Designing a minibinder against an Imm1 family immunity protein

The target is an Imm1 family immunity protein from Actinomycetes, or possibly one domain of it: MLGVITNGNRAMIMAMDEPGDPGQHAVDPGAEGEEGGYRLGNGQVDRYDNSETVPLHVALDVVRELIDHGRRPATVAWHDDRG

The starting minibinder has 64 residues: SDDDNIIRITMYFDEEKHSKELMRKGLDFVEDVVEEFKDFPVSTEILISLDGSKLKIDIIIDLN

A model of the two together, with the target as the first chain:
Amino acid sequence: MLGVITNGNRAMIMAMDEPGDPGQHAVDPGAEGEEGGYRLGNGQVDRYDNSETVPLHVALDVVRELIDHGRRPATVAWHDDRG
Amino acid sequence: SDDDNIIRITMYFDEEKHSKELMRKGLDFVEDVVEEFKDFPVSTEILISLDGSKLKIDIIIDLN
């Protein structure tokens, strides 16, 4: 299961086995600063460090790769939120 | 007030029913929406979930 939330510029991407389980999120280790405007489904608006998100086009390419090939692209790094 | 100026688009896809090309076009539409409204003072919410064979895309544009 993959979820994507975007502010129009960058996106938070979460991958998990089941809804509500800890999983993994994509990271951009060299990115500095933070951005807001990440609107959740419940109307809450979050802020994330840019190192914990990716450019929007990168996030969409992750979704495309999963649709086309059933795998994540090798060029995107992930942080394991499970431990 | 709020509902009069809100555009809501919800797209559902299932690989058992829809081609991968159609699902990719759904994602291309997300990029088009972001680019179309990038320079306007609007609030845009985009949520994408992919769960097994099912893709859901939610787009909410608040023109207020």

The site combines a strand edge, running from target M1 toward G8, with a helix bearing L60, V63, R64, I67 and D68. The binder's second strand pairs with that edge, while its first helix lies against the target helix. All structures and outcomes here are computed predictions, plausible but never measured.

The first design, E31->Q/L50->W, shows improved predicted binding and becomes the working design. On the binder helix, Q31 still rests on target L60 but trades a salt bridge to R64 for a hydrogen bond. In the loop after the second strand, W50 keeps the backbone bond to target L2 and reaches I67 as well as L66. Their contributions cannot be separated.

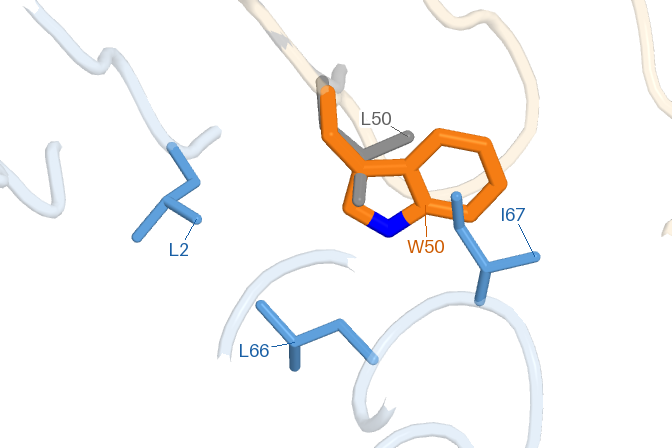
L50->W beside target L2, L66 and I67, with the old side chain gray, the new one orange and target residues blue. Only one of the repeated predictions is pictured each time, with dashes for its possible hydrogen bonds; the text counts only contacts that most of the models share.

After W50->N, modelled binding improves, and the change is kept. N50 gives up target L2, L66 and I67 to lie against M1 and hydrogen-bond to its backbone. The binder shifts, with its V42 and T44 now pairing with target G8 and T6. Since T6 originally paired with binder I46, the strand seems to have slid by two residues into a better register.

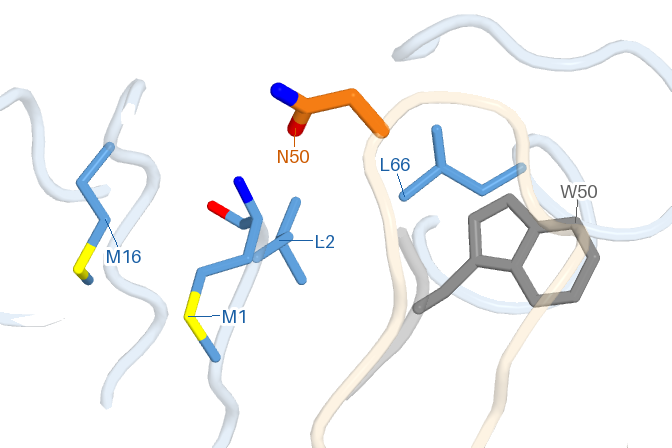
W50->N near target M1, L2, M16 and L66, with the old binder laid onto the new pose.

With R8->M/L27->Y/E45->D, predicted association is strongly disfavored relative to the working design. Binder M8 removes a positive charge near target R39, D45 largely loses its contact with target I5, and Y27 adds a hydrogen bond to the target's L60 backbone. Binder M23 and V34 lose their packing, suggesting a displaced helix, though no single change can be blamed.

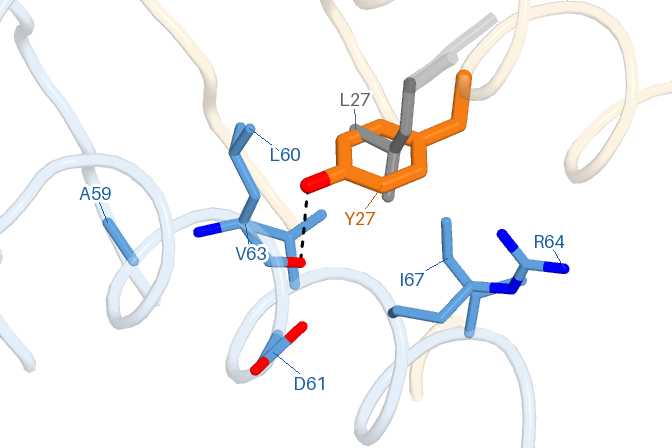
L27->Y among target L60, V63, R64 and I67.

Next to the working design, the L27->W variant is predicted to bind far worse. The indole hydrogen-bonds to the backbone of target L60 but gives up I67, and binder I46 comes off target V63. The ring is probably too bulky for the space between the helices.

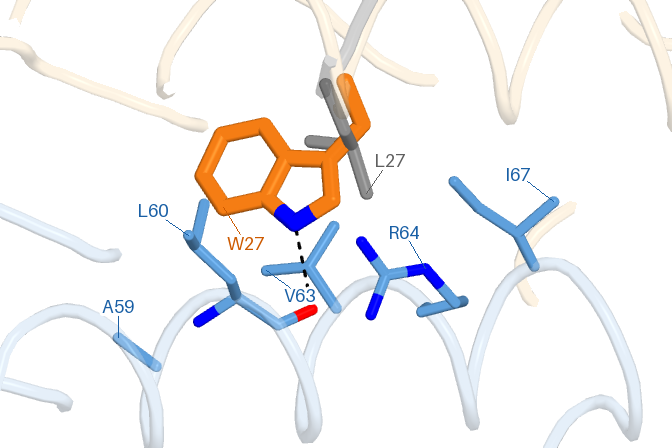
L27->W among target L60, V63, R64 and I67.

Where T44->S is made, computed affinity climbs, and serine is carried forward. This strand residue keeps its backbone pairing with target T6 while shedding its other contacts there, and binder S43 leaves target R39. These losses do not explain the gain.

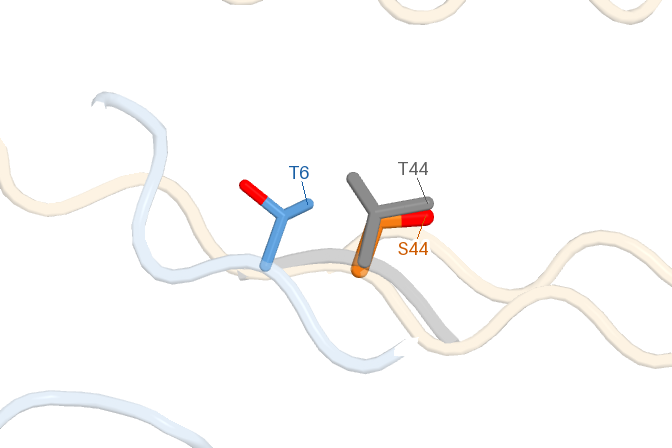
T44->S opposite target T6.

Carrying I46->Y, the binder is expected to be weaker than the working design. Tyrosine preserves the pairing with target V4 but leans on L60 instead of V63. Although binder D62 gains a salt bridge to target R39, binder V42 loses its bond to target G8, so the ring may pry that end of the strand loose.

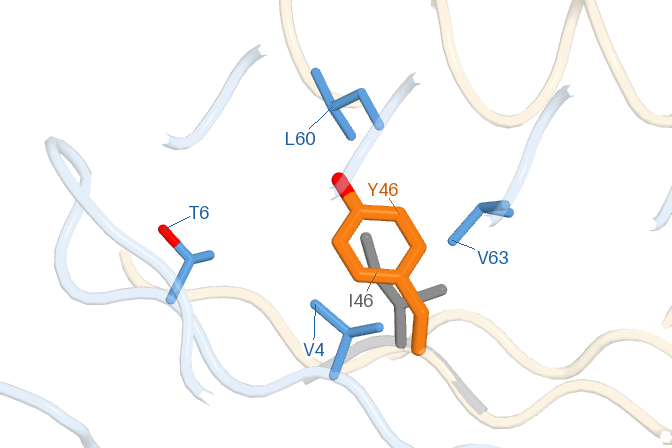
I46->Y with target V4, T6, L60 and V63.

The I60->T variant shows essentially unchanged predicted binding and is not kept. On the binder's third strand, either side chain lies against target R39, a contact that apparently does not need the larger hydrophobe.

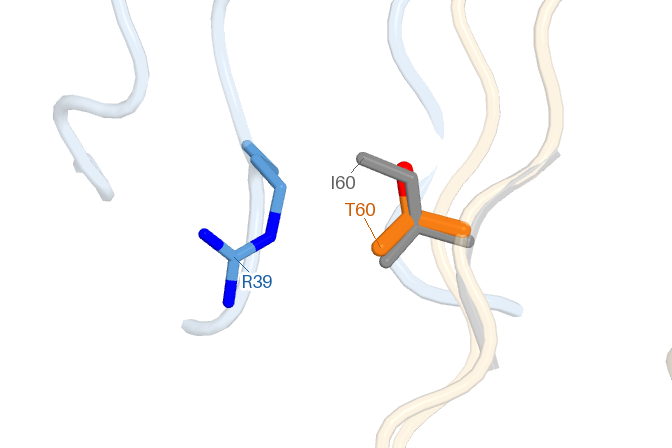
I60->T beside target R39.

After E16->K, modelled binding remains comparable, and the working design stands. Neither residue in this binder loop makes lasting contact with the target, which is presumably why reversing the charge matters little.

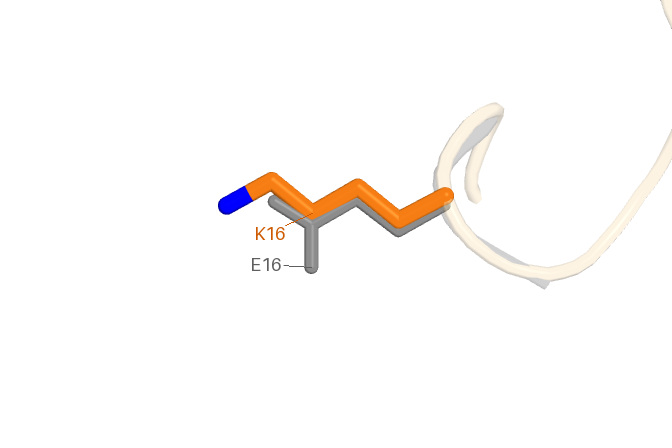
E16->K, with no target residue close enough to draw.

For the binder carrying E15->R/Q31->E/I60->T, predicted association is favored, making this the new working design. Binder Q31 had drifted to the fringe of target L60, whereas E31 settles against it and restores the salt bridge to R64. Binder R15 has no steady partner, and T60, neutral on its own, still meets target R39. The salt bridge is a plausible cause, but no variant isolates it.

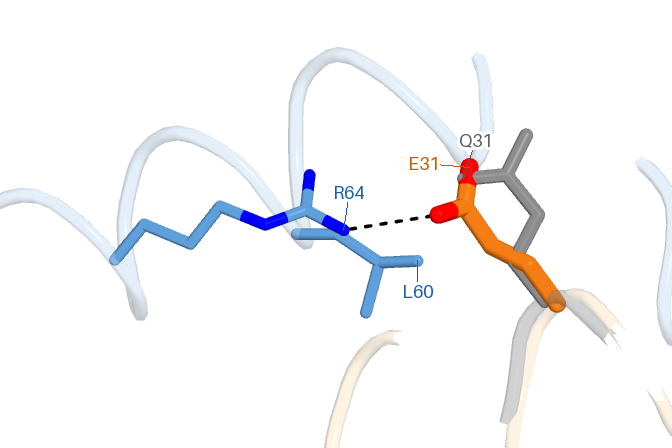
Q31->E with target L60 and R64.

Compared with that design, R15->L/N50->L is predicted to bind far worse. Binder L15 finds target I67, while L50 exchanges hydrogen bonds to the backbones of target M1 and M16 for its original contacts with L2 and L66. The binder shifts and its V42 parts from target G8. This looks like a return toward the starting register, although both changes may contribute.

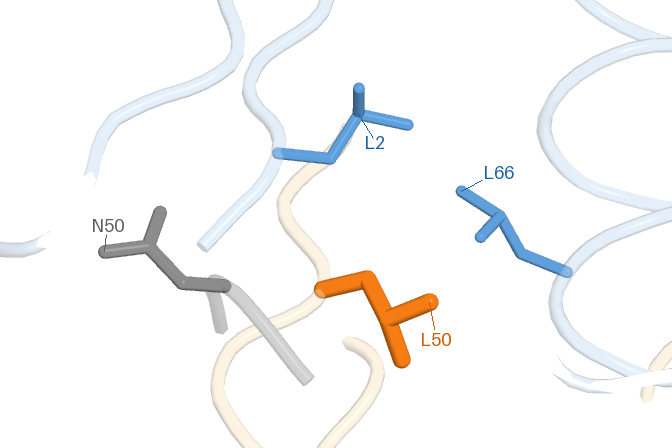
N50->L near target L2 and L66, with the old binder laid onto the new pose.

With S44->T/D51->E, computed affinity falls sharply. Beforehand, binder S44 pairs with target T6, and binder D51 only grazes target L66 and G70. Afterward the binder cannot be placed reliably, so there are no new contacts to interpret. Threonine has already fared less well at 44, but the glutamate's share is unknown.

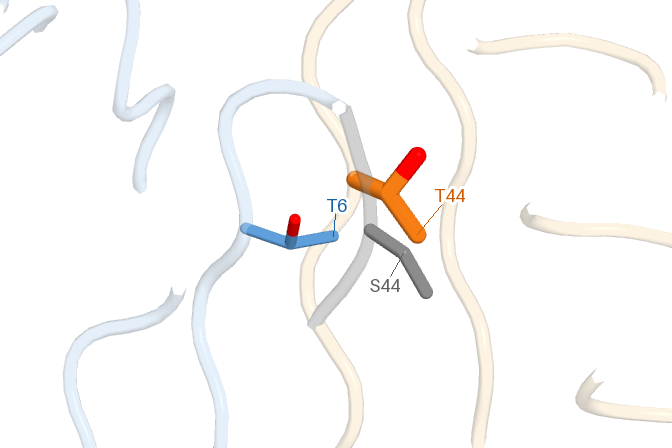
S44->T opposite target T6.

With L27->F, the binder is expected to be weaker than the working design. Phenylalanine keeps leucine's contacts with target V63, R64 and I67 and adds L60. However, binder I48 loses target V63, and binder R24 comes close to the like-charged target R64. Extra bulk here again seems to disturb the neighbors.

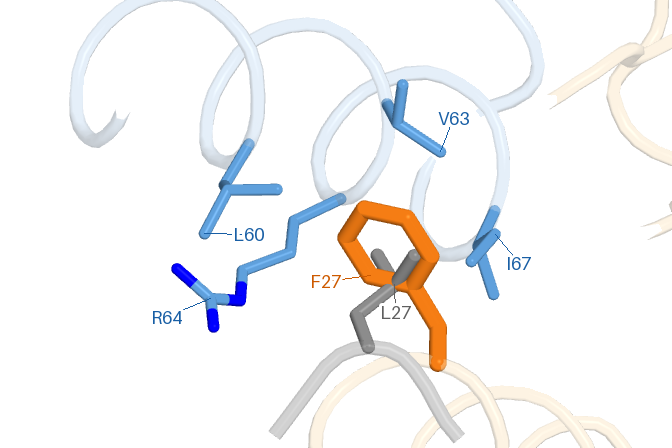
L27->F among target L60, V63, R64 and I67.

The D28->K/N50->E variant shows about the same predicted binding and is set aside. On the binder helix, K28 loses the salt bridge to target R64. Binder E50 replaces the bonds to target M1 and M16 with a salt bridge to R72. The gain may offset the losses, or each may simply be small.

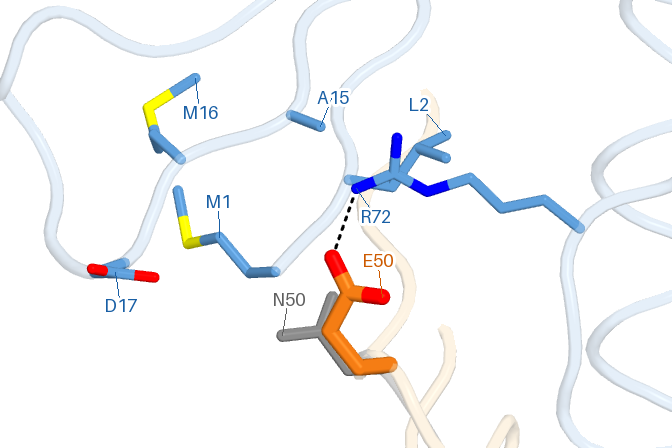
N50->E near target M1, M16, D17 and R72.

Modelled binding deteriorates after L55->G. This third-strand leucine only brushes target V63 and I67, yet without it binder I46 loses target V63 and binder I48 loses target L2. It probably supports those side chains from behind, and glycine may also loosen the sheet.

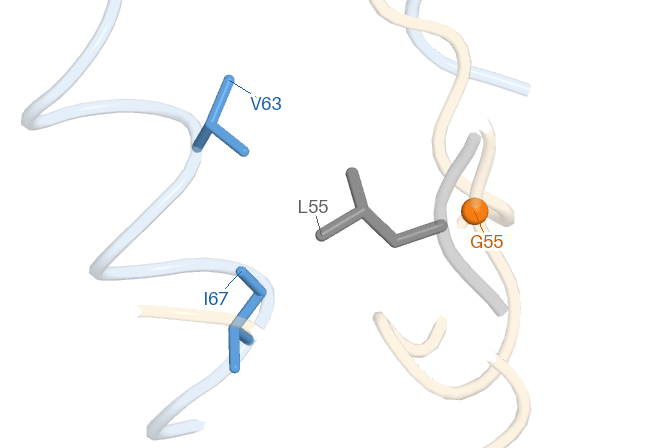
L55->G near target V63 and I67.

For I46->S, predicted association is disfavored relative to the working design. The backbone bond to target V4 survives, but the small polar side chain no longer reaches V63. Tyrosine loses that same contact, suggesting that isoleucine's size and shape suit this spot.

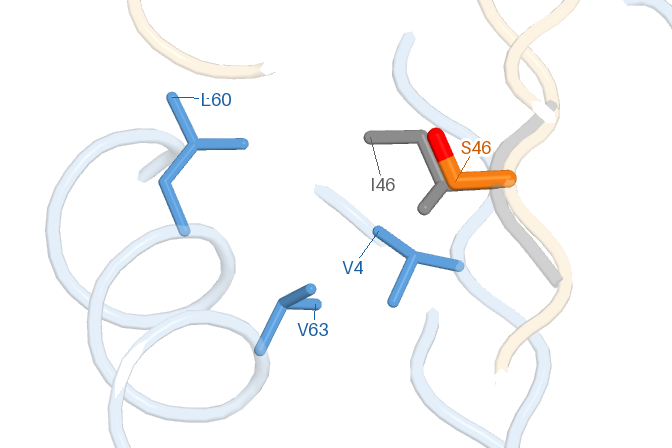
I46->S with target V4, L60 and V63.

Next to the working design, M23->K/V34->L/N50->K is predicted to bind far worse. On the binder helix, K23 still touches target I67, and L34 adds target L56 to its G8 contact. Binder K50 loses the bonds to target M1 and M16 and only skims the surface, while binder V42 and I48 release target G8 and V63, respectively. The strand appears less well anchored, but any of the changes could be responsible.

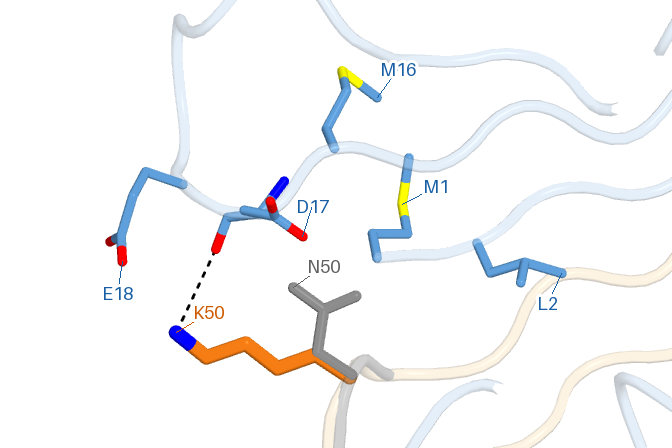
N50->K near target M1, M16, D17 and E18.

Where V34->A/G52->I is made, computed affinity is roughly preserved, and the working design stays. Binder A34 still meets target G8, and in the loop I52 packs against target L66 and I67, which glycine hardly reached. Losses elsewhere, including binder N50's bond to target M16, may cancel that added packing.

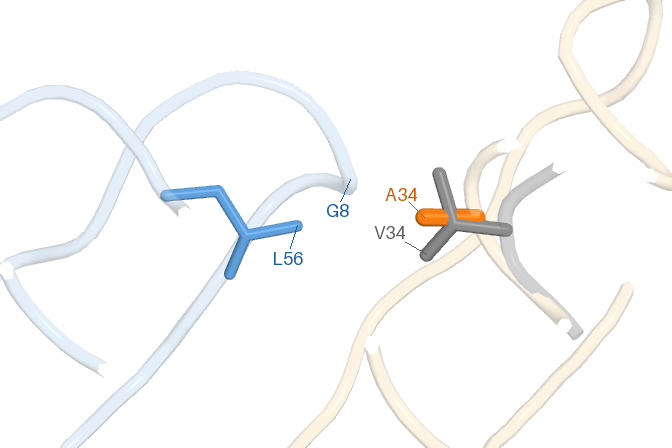
V34->A near target G8 and L56.

Carrying E31->D/V34->Y, the binder is expected to be weaker than the working design. The shorter D31 loses both the salt bridge to target R64 and firm contact with L60. Binder Y34 spreads over target T6 and G8, which lose their backbone bonds to binder S44 and V42. Either the short acid or the intruding ring could account for the decline.

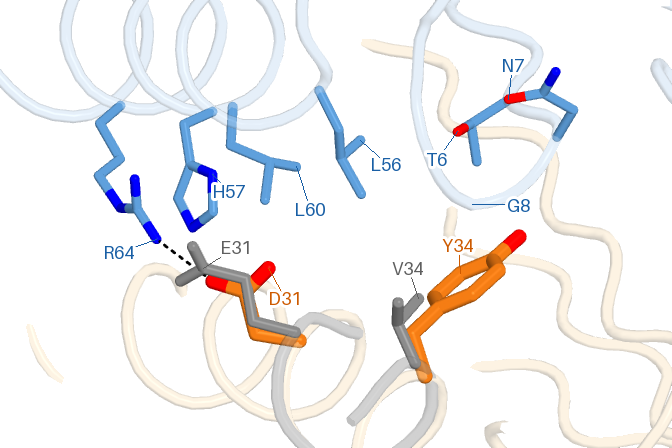
E31->D/V34->Y with target T6, G8, L60 and R64.

The best design overall is the one made by E15->R/Q31->E/I60->T. It differs from the start by E15->R/T44->S/L50->N/I60->T, has a confidently modelled interface, and is predicted to bind far better than the starting binder.

Its sequence is: SDDDNIIRITMYFDREKHSKELMRKGLDFVEDVVEEFKDFPVSSEILISNDGSKLKIDITIDLN

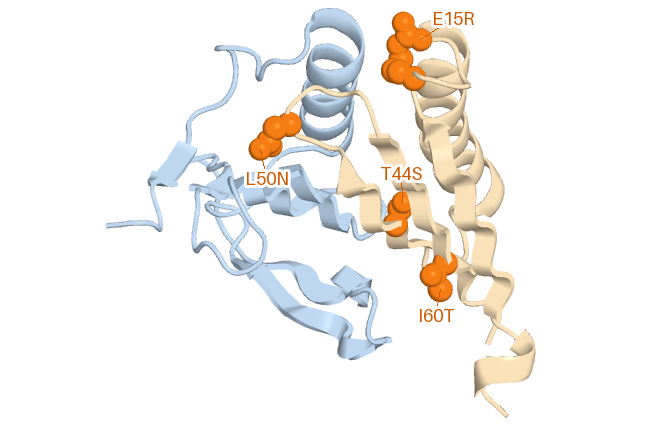
The whole final complex, with the target pale blue, the binder pale orange and side chains that differ from the start as orange spheres.

Against this target, the predictions favor a binder strand whose V42, S44, I46 and I48 pair with target G8, T6, V4 and L2. Serine is preferred to threonine at 44, and isoleucines at 46 and 48 cover target V63. Asparagine at 50 finishes the strand by bonding to the backbones of target M1 and M16, though glutamate is tolerated there alongside D28->K. Binder L55 is worth keeping despite its slight direct contact.

On the binder helix, the predictions favor leucine at 27 against target V63, R64 and I67, with binder M23 beside it on I67. Around these, the best design has salt bridges from binder R24 to target D68 and from binder D28 and E31 to target R64, and a small side chain at 34 over target G8. The predictions argue against aromatics at binder 27, tyrosine or serine at 46 and glycine at 55. Less certainly, since these come only with other changes, they also disfavor leucine or lysine at 50, aspartate at 31 and added bulk at 34.